Researcher: The target is a helix-turn-helix domain-containing protein from Rhodobacterales.

Target sequence: MADIFESNRTYLLGDPELEVLGSREKLAQWRHRNVGPAFIRIGRRIAYHGADLNAWLNARRIDPSNEAA

Starting nanobody: QVQLVESGGGVVQPGRSLRLSCAASGFTFSSAIMGWYRQAPGKQRELVAYISSRSGTTRYADSVKGRFTISRDNSKNTMYLQMNSLKPEDTAVYYCARFEIGDYYKIYWGQGTQVTVSS

The two are predicted to dock like this:
């Protein structure tokens, strides 16, 4: 399956590509609650590895056709 | 209900251009994250490009960068894929997709349009 994020790329918090997940505030809330994608702390910066983002999305994926209209 | 209807596919010679359209209904198009996927026979469906409404961010597969351009016209609820310098490797069924990222991750698919690049 072709994924939204590049699996071998590291994304820094603030990169526009991360905005598809939601706002910076939403991402921070997920990190605080320990419920979002795996992240990496590099000094004072937060980073996300693309494979971890894709895995997190796919683990939450449902097929809307199975929900019935 | 979400509906995505692709058009613009066809048979063309290498080096030519095609423009695909995806007419969308059943959701607020202007706020949606939209994309194009393709699936060649015997292969997995792969992302070609997507376009976000939040920042106008686009992303392209490496195999199409510089040749394909994704765009949207919110006044017409339509997304486009301009495909230039087509190659036989671009032969596939092209699907319009809408991403919904919230409590769950949902992808809604169109029925697909065939693009065949052959001499």
């Amino acid at each position: 399956m072709a994924d939204i994020f590049e699996s071998n790329r590291t994304y820094l918090l603030g990169d526009p590509e991360l905005e598809v997940l939601g706002s910076r505030e939403k991402l921070a809330q997920w990190r605080h609650r320990n419920v979002g994608p795996a992240f990496i702390r590099i000094g004072r910066r937060i980073a996300y590895h693309g494979a971890d983002l894709n895995a997190w999305l796919n683990a939450r994926r449902i097929d809307p056709s199975n929900e019935a209209a | 209900q979400v509906q995505l209807v692709e058009s613009g596919g066809g048979v063309v010679q290498p080096g030519r251009s095609l423009r695909l359209s995806c007419a969308a209904s059943g959701f607020t198009f202007s706020s949606a994250i939209m994309g194009w996927y393709r699936q060649a026979p015997g292969k997995q469906r792969e992302l070609v490009a997507y376009i976000s409404s939040r920042s106008g961010t686009t992303r392209y597969a490496d195999s199409v960068k510089g040749r394909f351009t994704i765009s949207r016209d919110n006044s017409k609820n339509t997304m486009y894929l301009q495909m230039n310098s087509l190659k036989p490797e671009d032969t596939a069924v092209y699907y319009c997709a809408r991403f919904e990222i919230g409590d769950y991750y949902k992808i809604y698919w169109g029925q697909g349009t065939q693009v065949t690049v052959s001499s």

Modeller: Every structure and binding effect discussed here is computed, with nothing measured.

Researcher: Numbering each chain sequentially, what do the binder mutations Y50M and R59K do?

Modeller: The variant is inferior to the start by the score. Originally, Tyr50 rests against target Ile4, and Arg59 hydrogen-bonds to the backbone of target Asp3 and Ile4. Losing the ring and the guanidinium group may loosen that hold, though the variant cannot be placed reliably.

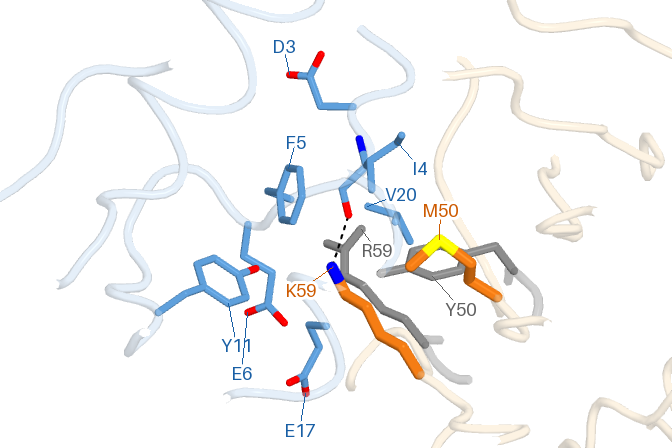
Y50M and R59K are shown near target Asp3, Ile4 and Glu6, with old side chains gray, new ones orange and target residues blue. Throughout, dashed lines are the polar contacts of just the one model drawn; the text counts only contacts that most of the models share.

Researcher: What about S55D with I101L?

Modeller: By the score, it is far inferior. Binder Ser55 hydrogen-bonds to target Glu19, which an aspartate might repel, while Ile101 meets target Val20 and Leu57. The new contacts are uncertain, and either mutation could be responsible.

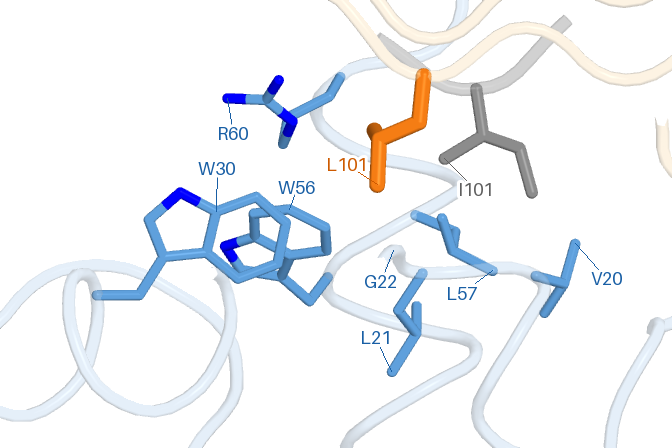
I101L is shown among target Val20, Leu21 and Leu57.

Researcher: And G102W with Y104D, in CDR3?

Modeller: That pair is far inferior by the score. The incumbent's Gly102 backbone bonds to target Arg60, and its Tyr104 lies against target Ile62. No dependable pose emerges, but tryptophan could crowd the loop, and aspartate is a poor partner for isoleucine.

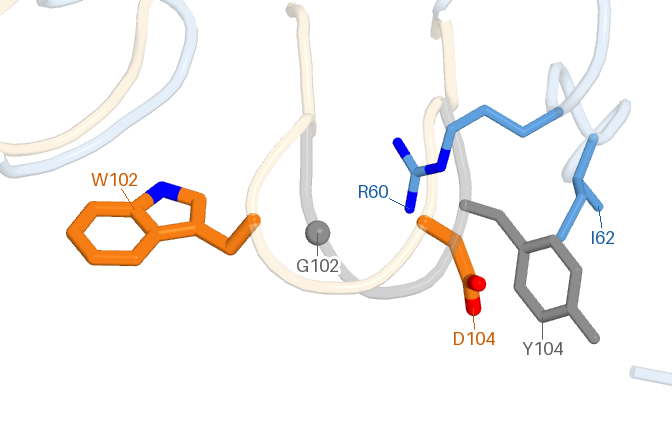
G102W and Y104D appear beside target Arg60 and Ile62.

Researcher: How do Y105W and I107V fare?

Modeller: They are inferior by the score. Binder Tyr105 fits against target Ile4, Leu57 and Arg61, and binder Ile107 also touches that arginine. A larger ring or a shorter neighbour may spoil the fit, although the resulting arrangement is unclear.

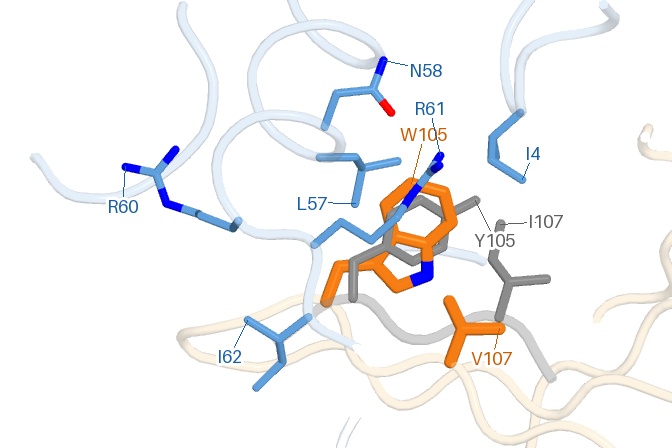
Y105W and I107V are drawn with target Ile4, Leu57 and Arg61.

Researcher: What happens with Y50N, S52Y and R59K?

Modeller: This round is inferior by the score, with no trustworthy pose. It replaces the CDR2 side chains holding target Ile4 and adds a ring where binder Ser52 only grazes target Val20. Their effects cannot be separated.

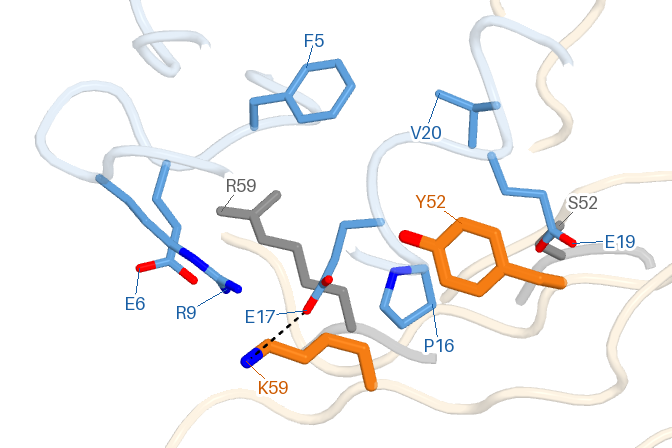
S52Y and R59K appear with target Glu6, Glu19 and Val20.

Researcher: And I33T with Y105F?

Modeller: The pair is superior by the score and becomes the incumbent. Binder Phe105 keeps the tyrosine's packing and its backbone hydrogen bonds with target Arg60 and Ile62, so the hydroxyl seems dispensable. In CDR1, Thr33 has less contact with target Val20 than isoleucine does, while binder Ser52 gains a hydrogen bond to target Glu19. Neither mutation can take sole credit.

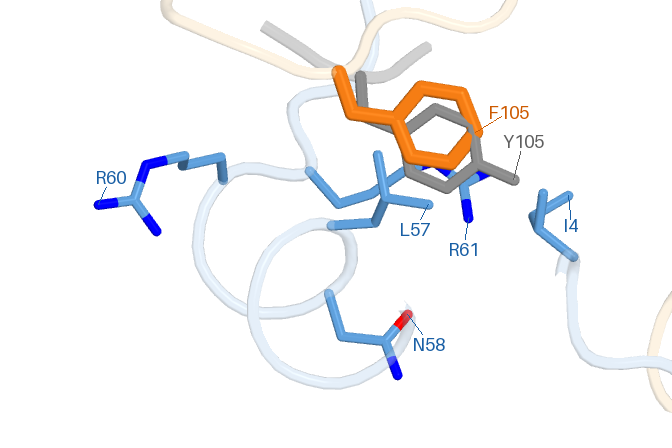
Y105F is shown against target Ile4, Leu57 and Arg61.

Researcher: What comes of S52T and I101V?

Modeller: They give a superior design by the score, and both carry forward. Binder Thr52 keeps the bond to target Glu19 and adds packing there, while the backbone of binder Ser53 gains a bond to the same glutamate. Val101 gives up target Val20, retains Leu21 and Leu57, and bonds through its backbone to target Lys26. The smaller side chain may let the loop settle closer.

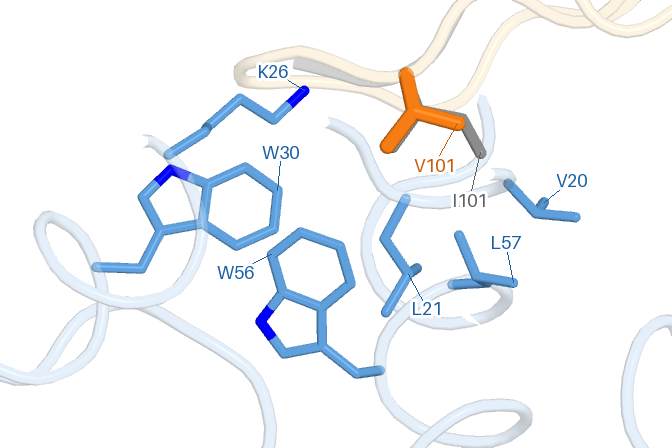
I101V appears among target Val20, Leu21, Lys26 and Leu57.

Researcher: How about S55T, T57A and K106Y?

Modeller: The result is about level by the score, so the incumbent stays. Binder Thr55 and Ala57 both add contact with target Pro16, and Tyr106 lies against target Ile62 and Pro64 as the lysine does. The contacts do not explain why there is no gain.

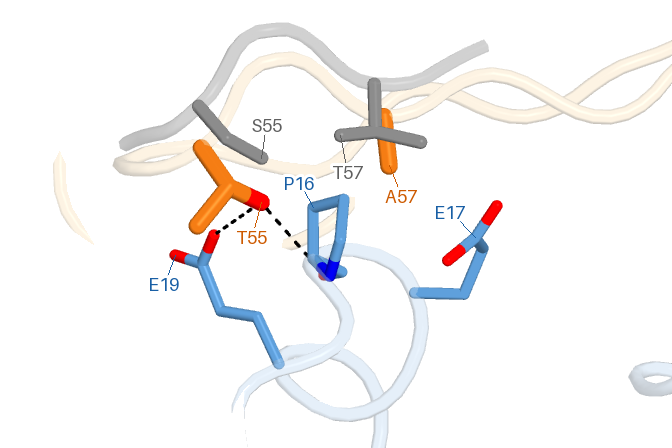
S55T and T57A are drawn beside target Pro16, Glu17 and Glu19.

Researcher: What do T52Y and Y108I do?

Modeller: They leave the design far inferior by the score. In the incumbent, Thr52 bonds to target Glu19 and Tyr108 leans on target Pro64. A tyrosine may be too bulky at 52, consistent with the S52Y round, but neither variant has a reliable pose or isolates it.

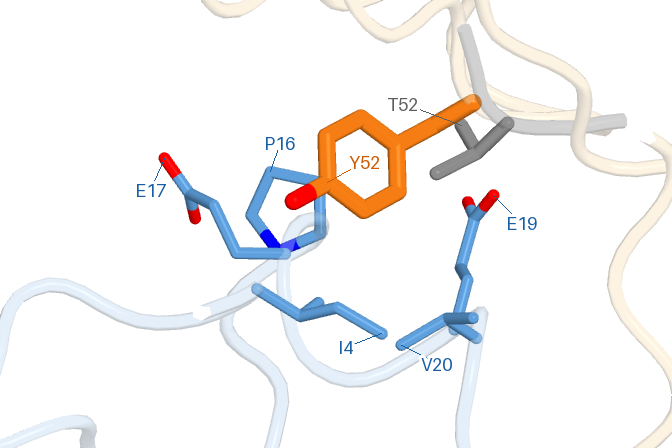
T52Y is shown near target Glu17, Glu19 and Val20.

Researcher: And F105E with I107K?

Modeller: By the score, this variant is far inferior. Charges replace hydrophobic side chains that cover target Ile4, Leu57 and Arg61. Burying glutamate is probably costly, and lysine could repel the arginine, though the new geometry is unresolved.

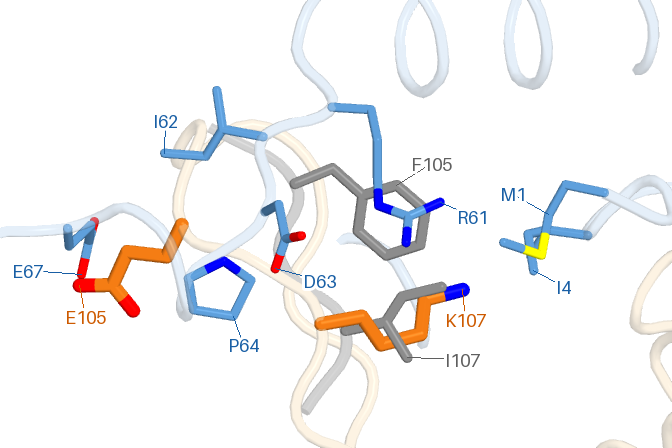
F105E and I107K are laid onto the earlier design's pose, near target Ile4, Arg61 and Ile62.

Researcher: What about T52S, V101I and F105L?

Modeller: Together they are far inferior by the score. Binder residues 52 and 53 lose their hydrogen bonds to target Glu19, while Ile101 regains target Val20. Leu105 keeps its backbone bonds but no longer reaches target Ile4. Both CDR2 and CDR3 thus give up contacts, which may explain the drop.

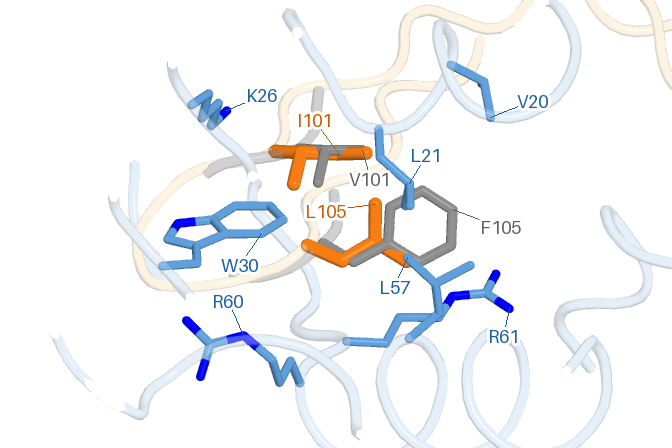
V101I and F105L appear with target Val20, Leu21, Leu57 and Arg61.

Researcher: How do S55W, F99M and G102I compare?

Modeller: They are far inferior to the incumbent by the score. Binder Trp55 touches target Pro16 and Glu19 but loses serine's side-chain bond to the glutamate. Met99 scarcely reaches target Ile4, which phenylalanine covers, and Ile102 only skims target Lys26 and Trp30. A new contact between binder Val101 and target Trp30 apparently cannot compensate.

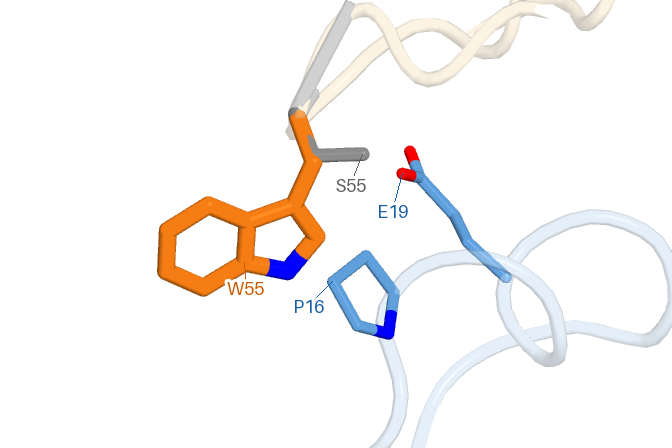
S55W is drawn beside target Pro16 and Glu19.

Researcher: And S53A, S55T and T57A?

Modeller: This combination is superior by the score and becomes the incumbent. Binder Ala53 loses a side-chain bond to target Glu19 but keeps the backbone one. Thr55 preserves its bonds to that glutamate, bonds to the backbone of target Pro16, and nestles against both. Ala57 touches that proline as well as target Glu17. The earlier round with S55T and T57A comes out level, so adding S53A or keeping binder Lys106 presumably matters.

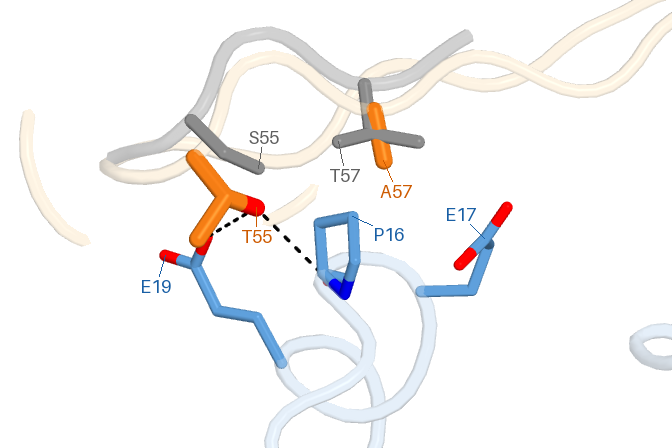
S55T and T57A are shown with target Pro16, Glu17 and Glu19.

Researcher: What follows from Y50E, F99S and V101I?

Modeller: The design is far inferior by the score and has no convincing placement. The incumbent's Tyr50 and Phe99 both press on target Ile4, while its Val101 meets target Leu21, Trp56 and Leu57. Swapping the rings for polar groups plausibly strips away hydrophobic cover.

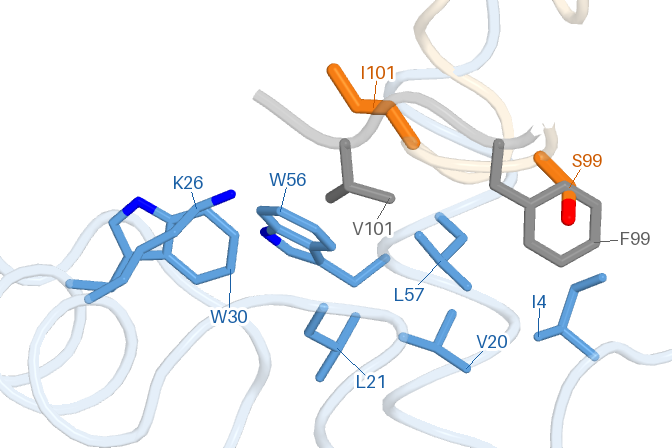
F99S and V101I are laid onto the earlier design's pose, near target Ile4, Leu21 and Leu57.

Researcher: What about T55A, R59N and G102P?

Modeller: That set is far inferior by the score. It removes the binder's Thr55 hydroxyl beside target Pro16 and Glu19, and Arg59's salt bridge to target Glu6. Proline could also constrain CDR3, but without a credible pose these causes remain inferences.

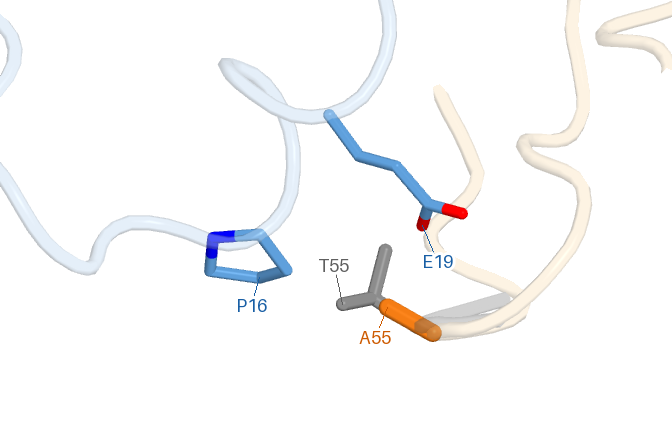
T55A appears next to target Pro16 and Glu19.

Researcher: And A57R with R59V?

Modeller: By the score, the pair is far inferior. Binder Arg57 forms a salt bridge with target Glu17 but approaches the like-charged target Arg9. Val59 loses the bonds to target Asp3, Ile4 and Glu6, and binder Thr55 loses its bond to target Pro16. These losses seem to outweigh the new bridge and some added packing elsewhere.

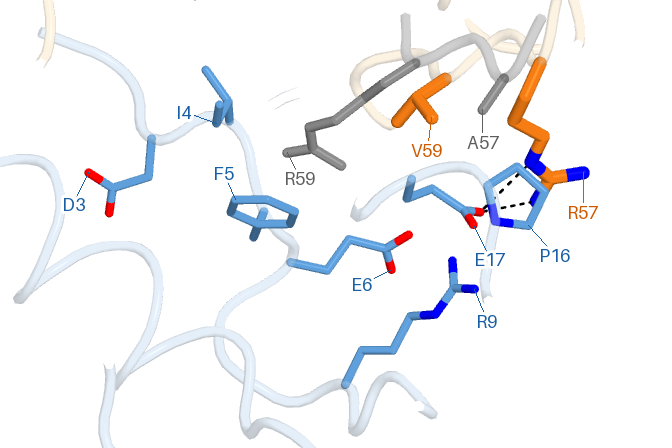
A57R and R59V are drawn with target Asp3, Glu6, Arg9 and Glu17.

Researcher: How do T33P, T55R and R59K fare?

Modeller: They come out inferior by the score. Binder Pro33 gains packing against target Val20, and Arg55 forms a salt bridge with target Glu19 while bonding to target Gly14 instead of Pro16. However, Lys59 holds only target Asp3, releasing Ile4 and Glu6, and binder Ala53 loses its bond to target Glu19. Lysine probably cannot reproduce arginine's branched bonding.

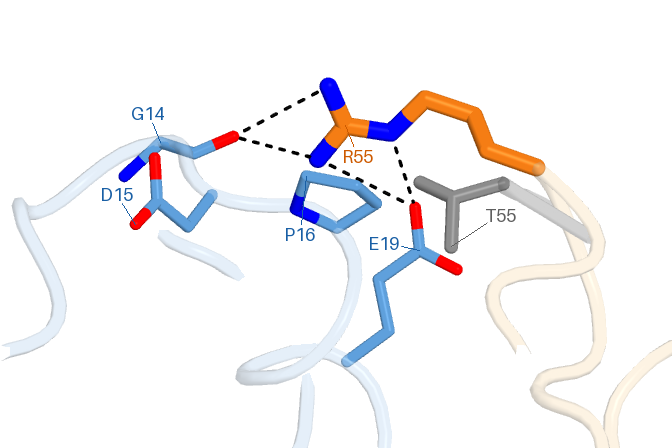
T55R is shown near target Gly14, Pro16 and Glu19.

Researcher: What do K106W and Y108M do?

Modeller: They make the design inferior by the score. Binder Trp106 keeps target Ile62 and adds Pro64, but Met108 loses tyrosine's contact with that proline and finds no stable partner. Binder Val101 also parts from target Trp56, which may contribute.

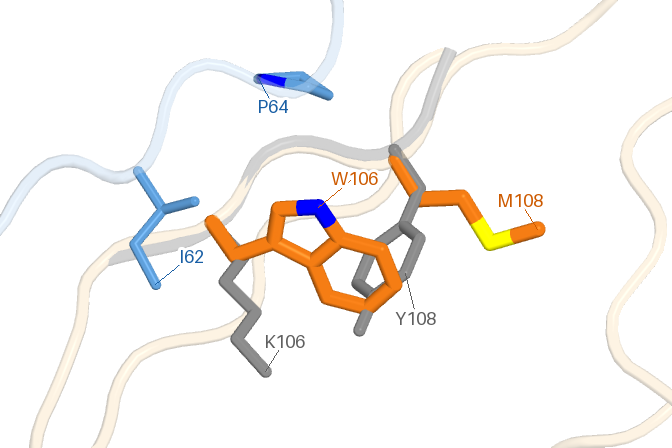
K106W and Y108M appear beside target Ile62 and Pro64.

Researcher: And R54K, V101I and F105L?

Modeller: This variant is far inferior by the score. Binder Lys54 retains arginine's contacts with target Glu19, Ile101 trades target Trp56 for Val20, and Leu105 again misses target Ile4. Both rounds combining V101I and F105L fall sharply, which casts suspicion on the pair without separating them.

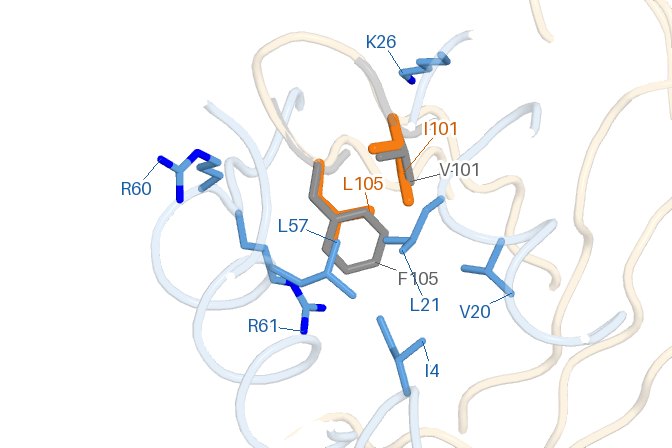
V101I and F105L are drawn among target Ile4, Val20, Leu21 and Leu57.

Researcher: Which design stands best overall?

Modeller: The incumbent carrying I33T, S52T, S53A, S55T, T57A, I101V and Y105F is far superior to the start by the score, and its interface is predicted with confidence.

Final sequence: QVQLVESGGGVVQPGRSLRLSCAASGFTFSSATMGWYRQAPGKQRELVAYITARTGATRYADSVKGRFTISRDNSKNTMYLQMNSLKPEDTAVYYCARFEVGDYFKIYWGQGTQVTVSS

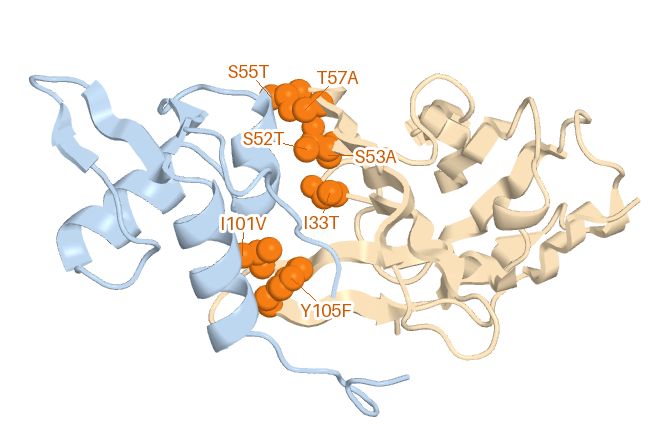
The whole final complex shows the target in pale blue, the binder in pale orange and the side chains that differ from the start as orange spheres.

Researcher: What does this target want from a binder?

Modeller: The predictions favor aromatic side chains around target Ile4, supplied by binder Tyr50, Phe99 and Phe105, with Arg59 bonding to the nearby target backbone and Glu6. Around target Pro16, Glu17 and Glu19, they favor compact CDR2 residues: hydrogen-bonding threonines at 52 and 55, and alanines at 53 and 57. In CDR3, they favor a small hydrophobic Val101 against target Leu21, Trp56 and Leu57, backbone pairing between Phe105 and target Arg60 and Ile62, and Tyr104, Ile107 and Tyr108 lying along target Arg61, Ile62 and Pro64.

Since the mutations come in groups, individual preferences remain inferences. With that caution, the predictions argue against losing the binder's rings at 50, 99 or 108, replacing Arg59, or putting tyrosine at 52 or aspartate at 55. They also disfavor enlarging Val101, replacing Gly102 with something bulky or rigid, and placing leucine, tryptophan or glutamate at 105.